Engineer: The target is an endonuclease-reverse transcriptase from Ditrysia, possibly a single domain: MQKQTAELTNTIMDKIEEKLKPIVEENNILKLKIKNLENKVELLERDKKSNNIIIHGLHEEETSKLQLLKNVKKRILDELHIRIETVEINKIHRTGHSKKGDKPRPILISLVSGLKKREIIKNKKKLKE

The starting design is a 63-residue minibinder: MSLEELFEEALEELPEFETEDEEEQEEFLKEFFKRIYPDISEEEAEKLYKMFKRKFGPRPIVL

Predicted complex (target, then binder):
Amino acid sequence: MQKQTAELTNTIMDKIEEKLKPIVEENNILKLKIKNLENKVELLERDKKSNNIIIHGLHEEETSKLQLLKNVKKRILDELHIRIETVEINKIHRTGHSKKGDKPRPILISLVSGLKKREIIKNKKKLKE
Amino acid sequence: MSLEELFEEALEELPEFETEDEEEQEEFLKEFFKRIYPDISEEEAEKLYKMFKRKFGPRPIVL
């Protein structure tokens, strides 16, 4: 009685394992593909975001994106003595959610060229001297 | 508060830095997050830094 039941249970478990094995193998393969794709996405995101700068502490007085651009260009010219042309900016916007405090939200600026970014860094360091 | 809410609130206090050394930025930002939120764990500070990096890229400068 118990021996016959144990044998049936083993046969059922073997059959279940046989059917599960290819599913588990495919699941593992898909997990590896997902990880590889996630790594590729991260590398592409890093490259896309490699020329970003952040402006902090510029009051939110702009009424349009054009005014934001003008205000940022003026601040960088006044403080760093660097002229930035519109064509050198890939995108510009305020970041963060709706304003809760009295402090301005930072501005993300994506530059077209890493050379302009390094010029900004160099001039910032010189002015500290 | 959630980590997302803490992150968004921290953006108002973001310090200046001009280095492009990613390791220096990571340490600087983790110390910044722990300074304004003294009760967070090292793991939570690590998550906040990763949120910053994902939003702004690996080596932004802050002016």

How does it sit?

Analyst: All structures and binding effects here are computed, not measured. The binder's terminal strand pairs with target I54 and H56, and its third helix also meets I54. Its first helix lies by target H97 and K103, and the following acidic loop faces target K117, K124 and K128.

Engineer: Binder E20 salt-bridges target K117 and touches I121. Is E20K a gain-of-affinity swap?

Analyst: No, predicted affinity falls sharply, and no reliable binding mode emerges. Lysine probably turns attraction to target K117 into repulsion.

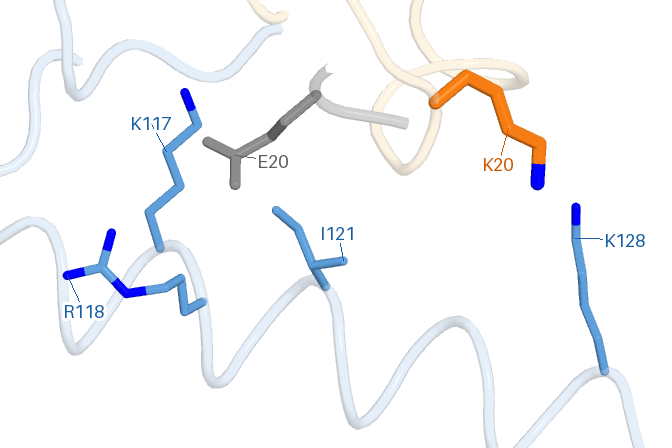
E20K overlaid on the earlier pose near target K117 and I121, with the old side chain gray, the new orange and target residues blue. Here and below, any dashes link polar atoms that lie close in one sampled model; the description keeps to bonds found in a majority of the models.

Engineer: Binder loop residue P58 rests against target R46 and K49. Is P58I likely to make it stickier?

Analyst: No, it is predicted to be far less sticky. Its placement is uncertain; a bulky, branched residue may fit this loop poorly.

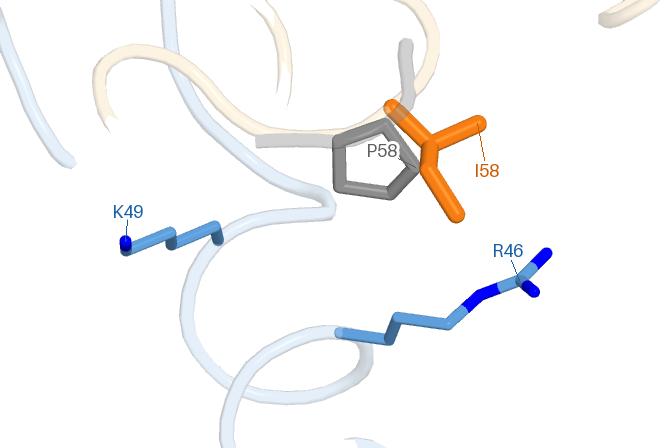
P58I beside target R46 and K49.

Engineer: In the binder's first helix, E8 touches target H97 and hydrogen-bonds to its backbone. Is E8D an upgrade?

Analyst: No, more of a predicted sidegrade, so E8 stays. Aspartate still touches and hydrogen-bonds to H97, so the shorter acid seems adequate, though binder L14 loses contact with target H56.

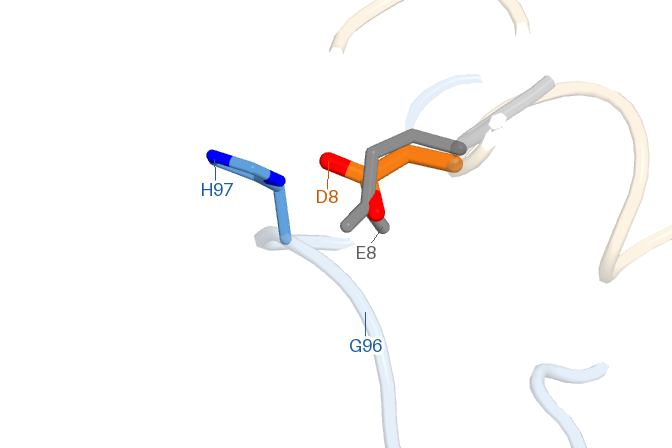
E8D beside target G96 and H97.

Engineer: Binder loop residue R59 hydrogen-bonds through its backbone to target K117 but sits near the similarly charged R46. Is R59W stronger than the parent sequence?

Analyst: No, modelled binding is weaker, with no dependable pose. Removing repulsion ought to help, so the contacts don't explain this.

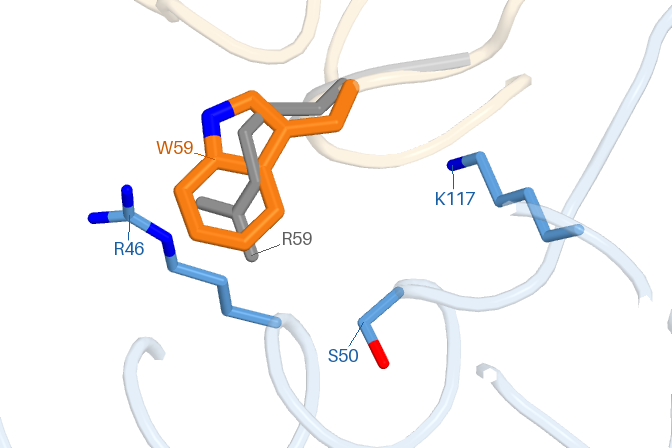
R59W near target R46, S50 and K117.

Engineer: Binder helix residues L11 and E13 meet target P106 and K103 respectively, while F56 lies against target I54, T95 and L108. Does L11V/E13I/F56V gain affinity?

Analyst: No, computed affinity drops greatly, and the arrangement is unclear. Smaller hydrophobic side chains or losing the K103 salt bridge could be responsible; this trial cannot separate them.

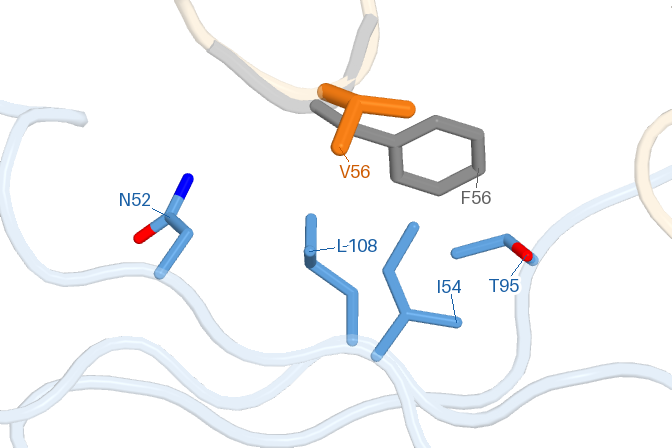
F56V among target N52, I54, T95 and L108.

Engineer: Binder strand residue I61 touches target I53 and I121 and pairs with the backbone of I54. Is I61S likely stickier?

Analyst: No, it is expected to be much less sticky, and cannot be placed reliably. Small, polar serine probably leaves that hydrophobic patch uncovered.

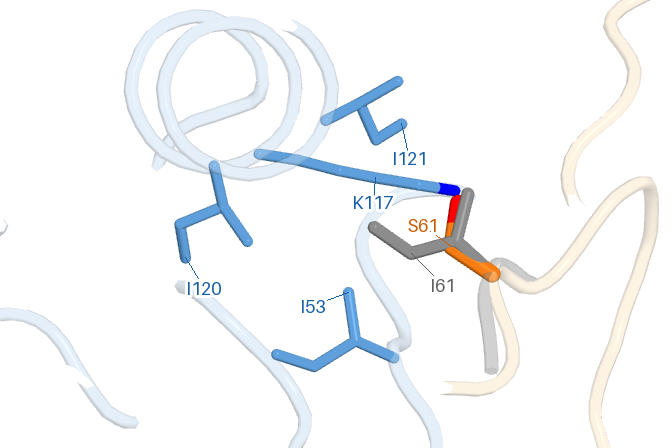
I61S near target I53, I120 and I121.

Engineer: Binder loop residue E18 lies along target K124 and K125 and salt-bridges K128. Is E18V an upgrade?

Analyst: Yes, a predicted upgrade, and it enters the parent sequence. Valine keeps the K124 and K125 contacts without the bridge, perhaps suiting the lysines' hydrocarbon stems. Binder L14 and E16 gain packing against target P106 and K124 respectively, while binder E12 loses its hydrogen bond to target G101.

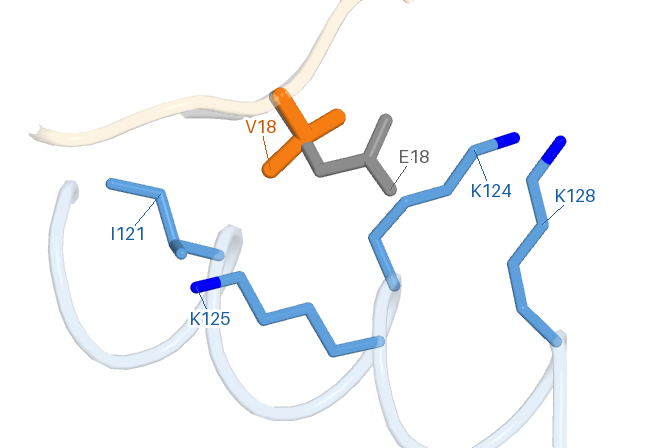
E18V beside target K124, K125 and K128.

Engineer: Binder loop residue L14 now contacts target H56 and P106. Is L14H stronger than the parent sequence?

Analyst: No, predicted binding is far weaker, with no trustworthy pose. A polar ring may replace leucine's hydrophobic packing poorly.

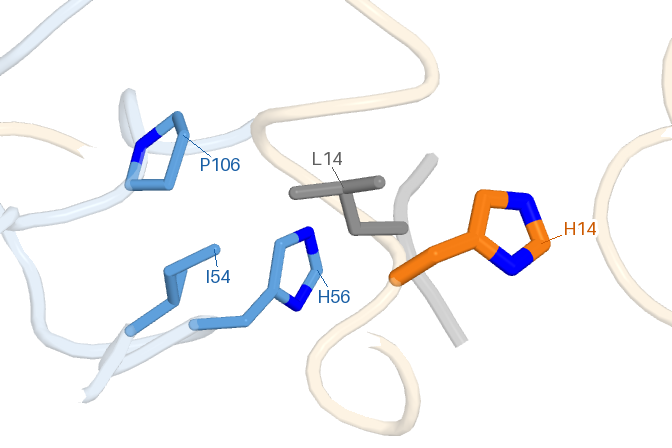
L14H overlaid on the earlier pose near target I54, H56 and P106.

Engineer: Back at binder P58, against target R46 and K49, is P58Q a gain-of-affinity swap?

Analyst: No, it reduces predicted affinity. Glutamine touches and hydrogen-bonds to target R46, and binder R59 no longer crowds that charge, but the K49 contact goes. As with isoleucine, extra size may be the problem.

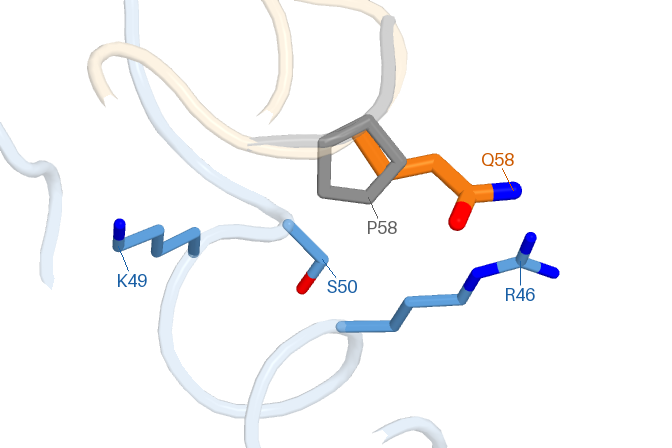
P58Q near target R46, K49 and S50.

Engineer: The binder's terminal L63 pairs with the backbone of target I54 and H56 and touches I55, I120 and K124. Is L63I likely stickier?

Analyst: Yes, it is predicted to be stickier, and is carried forward. The pairing holds, and the side chain trades target I120 for I53. Isoleucine's branching near the backbone probably suits a strand.

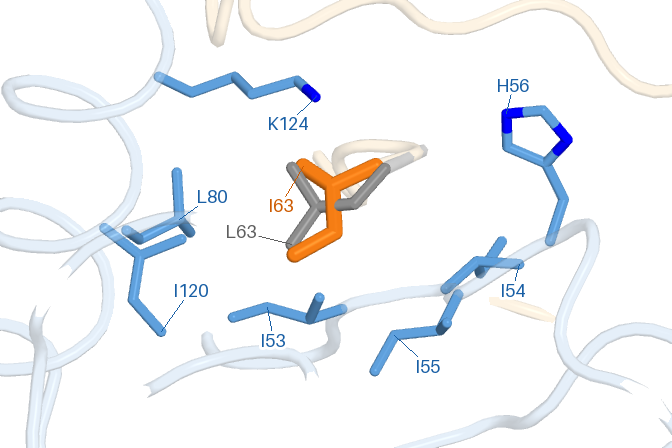
L63I among target I53, I55, I120 and K124.

Engineer: E12, in the binder's first helix, now only grazes target K100, G101 and K103. Is E12P an upgrade?

Analyst: Yes, a computed upgrade that joins the parent sequence. Proline rests against target K103, binder L14 gains a backbone hydrogen bond to target H56, and binder E16 bridges to target K128, though some packing elsewhere is lost. Proline may steer the helix end into a helpful shape.

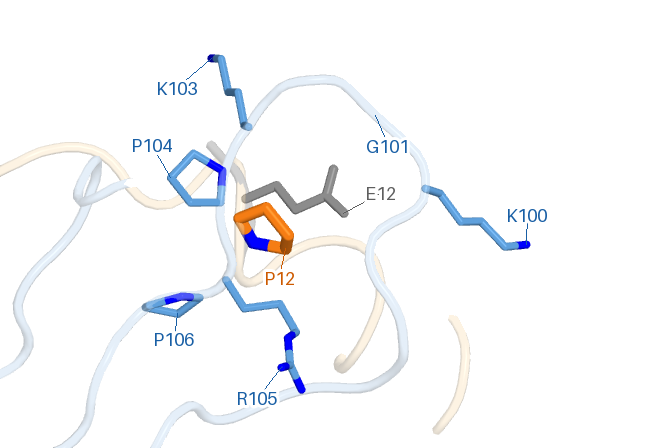
E12P near target K100, G101 and K103.

Engineer: Binder E13 and E20 bridge to target K103 and K117 respectively, and binder I61 contacts target I53 and I121. Is E13Y/E20D/I61W stronger than the parent sequence?

Analyst: No, it is modelled as much weaker. Tyrosine touches K103 without a bridge, aspartate makes no lasting contact, and tryptophan keeps the strand pairing but trades target I53 for K117. Any of these could contribute.

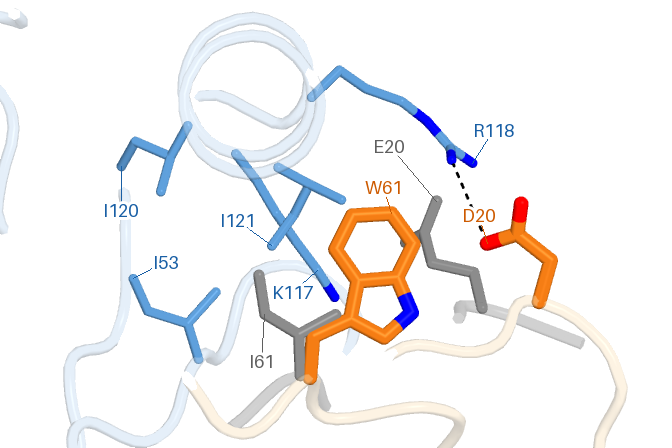
I61W and E20D near target I53, K117 and I121.

Engineer: With binder E13 still bridging target K103, does E13D gain affinity?

Analyst: No, predicted affinity is about unchanged, so the parent sequence stays. Aspartate keeps the bridge, which may be enough here, although binder E8 and L14 lose hydrogen bonds.

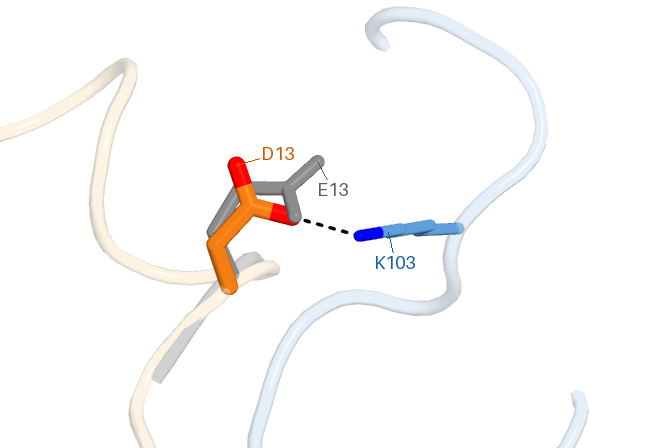
E13D beside target K103.

Engineer: K55, in the binder's third helix, only brushes target K49 and T95. Is K55R likely stickier?

Analyst: No, expected binding is much the same, and K55 stays. Arginine hydrogen-bonds to T95, but binder P60 loses contact with target I54, perhaps offsetting that.

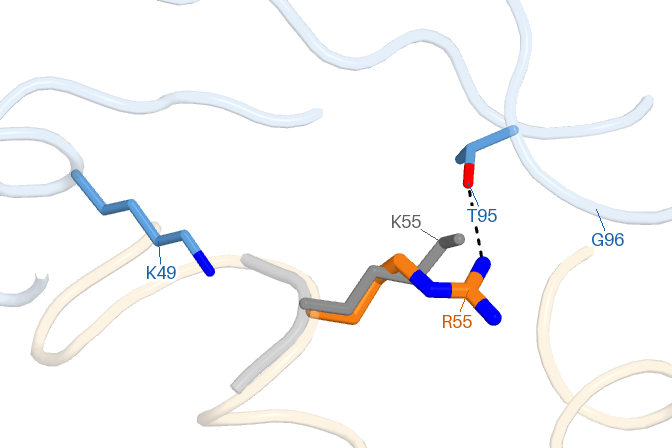
K55R near target K49, T95 and G96.

Engineer: Binder E13 bridges target K103, binder E46 in the third helix has no persistent contact, and binder loop residue P60 touches target I54. Is E13D/E46K/P60A an upgrade?

Analyst: Yes, a predicted upgrade, and all three are kept. D13 bridges both target K100 and K103, K46 remains unengaged, and A60 only skims the target. Binder P12 gains contact with target K100, and binder I61 with target K117. E13D alone is neutral, so the other swaps or the combination probably matter, but none can be singled out.

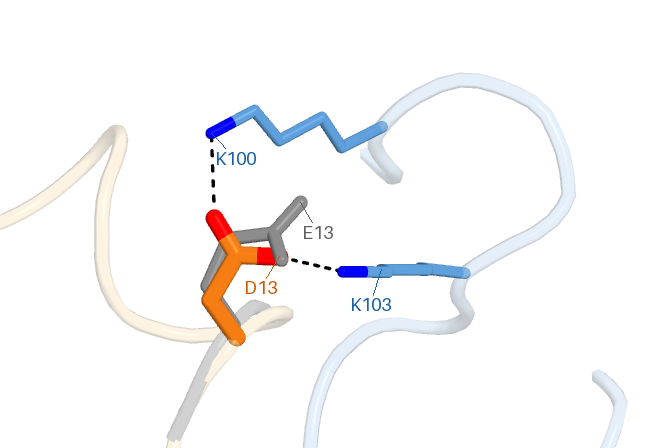
E13D beside target K100 and K103.

Engineer: Binder P58 now leans only on target R46. Is P58A stronger than the parent sequence?

Analyst: No, predicted binding is about equivalent, so proline stays. Alanine hardly reaches R46, and binder R59 sits near target R118 instead of R46. Given isoleucine and glutamine, compactness may matter more than proline's ring, though the parent sequences differ.

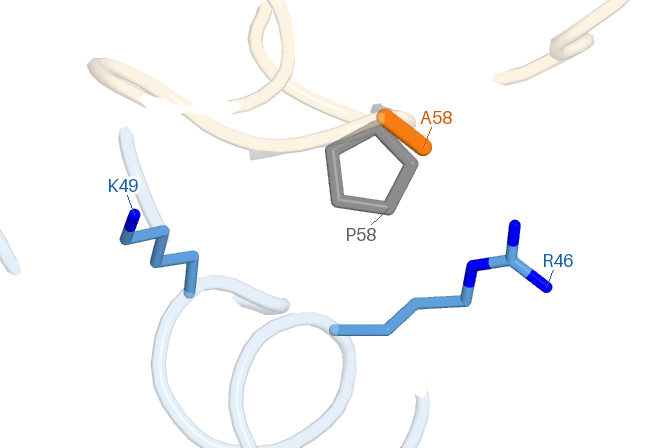
P58A near target R46 and K49.

Engineer: Binder M1, at the chain's start, and helix residues E5 and E42 make no sustained target contact. Does M1S/E5D/E42D gain affinity?

Analyst: No, computed affinity is essentially unchanged, and the swaps are dropped. The replacements don't engage the target either, which probably explains it.

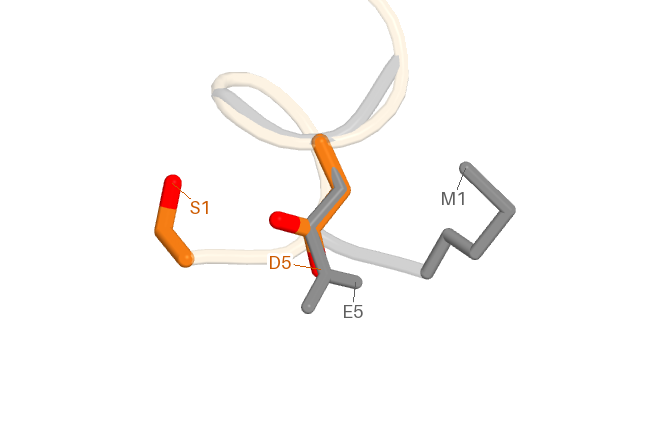
M1S and E5D, with the old binder overlaid on the new pose and no target residue close enough to draw.

Engineer: Which design comes out best overall?

Analyst: The one carrying E12P/E13D/E18V/E46K/P60A/L63I, predicted to be far better than the start, with a confidently modelled interface: MSLEELFEEALPDLPEFVTEDEEEQEEFLKEFFKRIYPDISEEEAKKLYKMFKRKFGPRAIVI

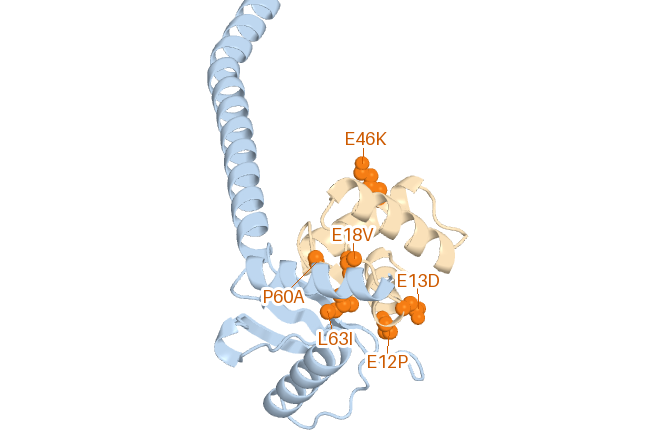
The final complex, with the target pale blue, the binder pale orange and side chains that differ from the start as orange spheres.

Engineer: What does this target want from a binder?

Analyst: The predictions favor a hydrophobic strand paired with target I54 and H56, with isoleucines at binder 61 and 63 covering target I53, I55 and I121. Nearby, binder F56 covers target I54, T95 and L108, though its contribution is never isolated.

Around that core, they favor binder glutamate at 20 facing target K117, an acid at 13 near target K103, proline at 12, leucine at 14 and a compact residue at 58. Valine at binder 18 suggests that target lysines can offer nonpolar surface as well as charge.

On the binder, they argue against lysine at 20, histidine at 14, serine at 61, tryptophan at 59 and larger side chains at 58. An added hydrogen bond, as at 55 or 58, is not by itself enough to improve predicted binding.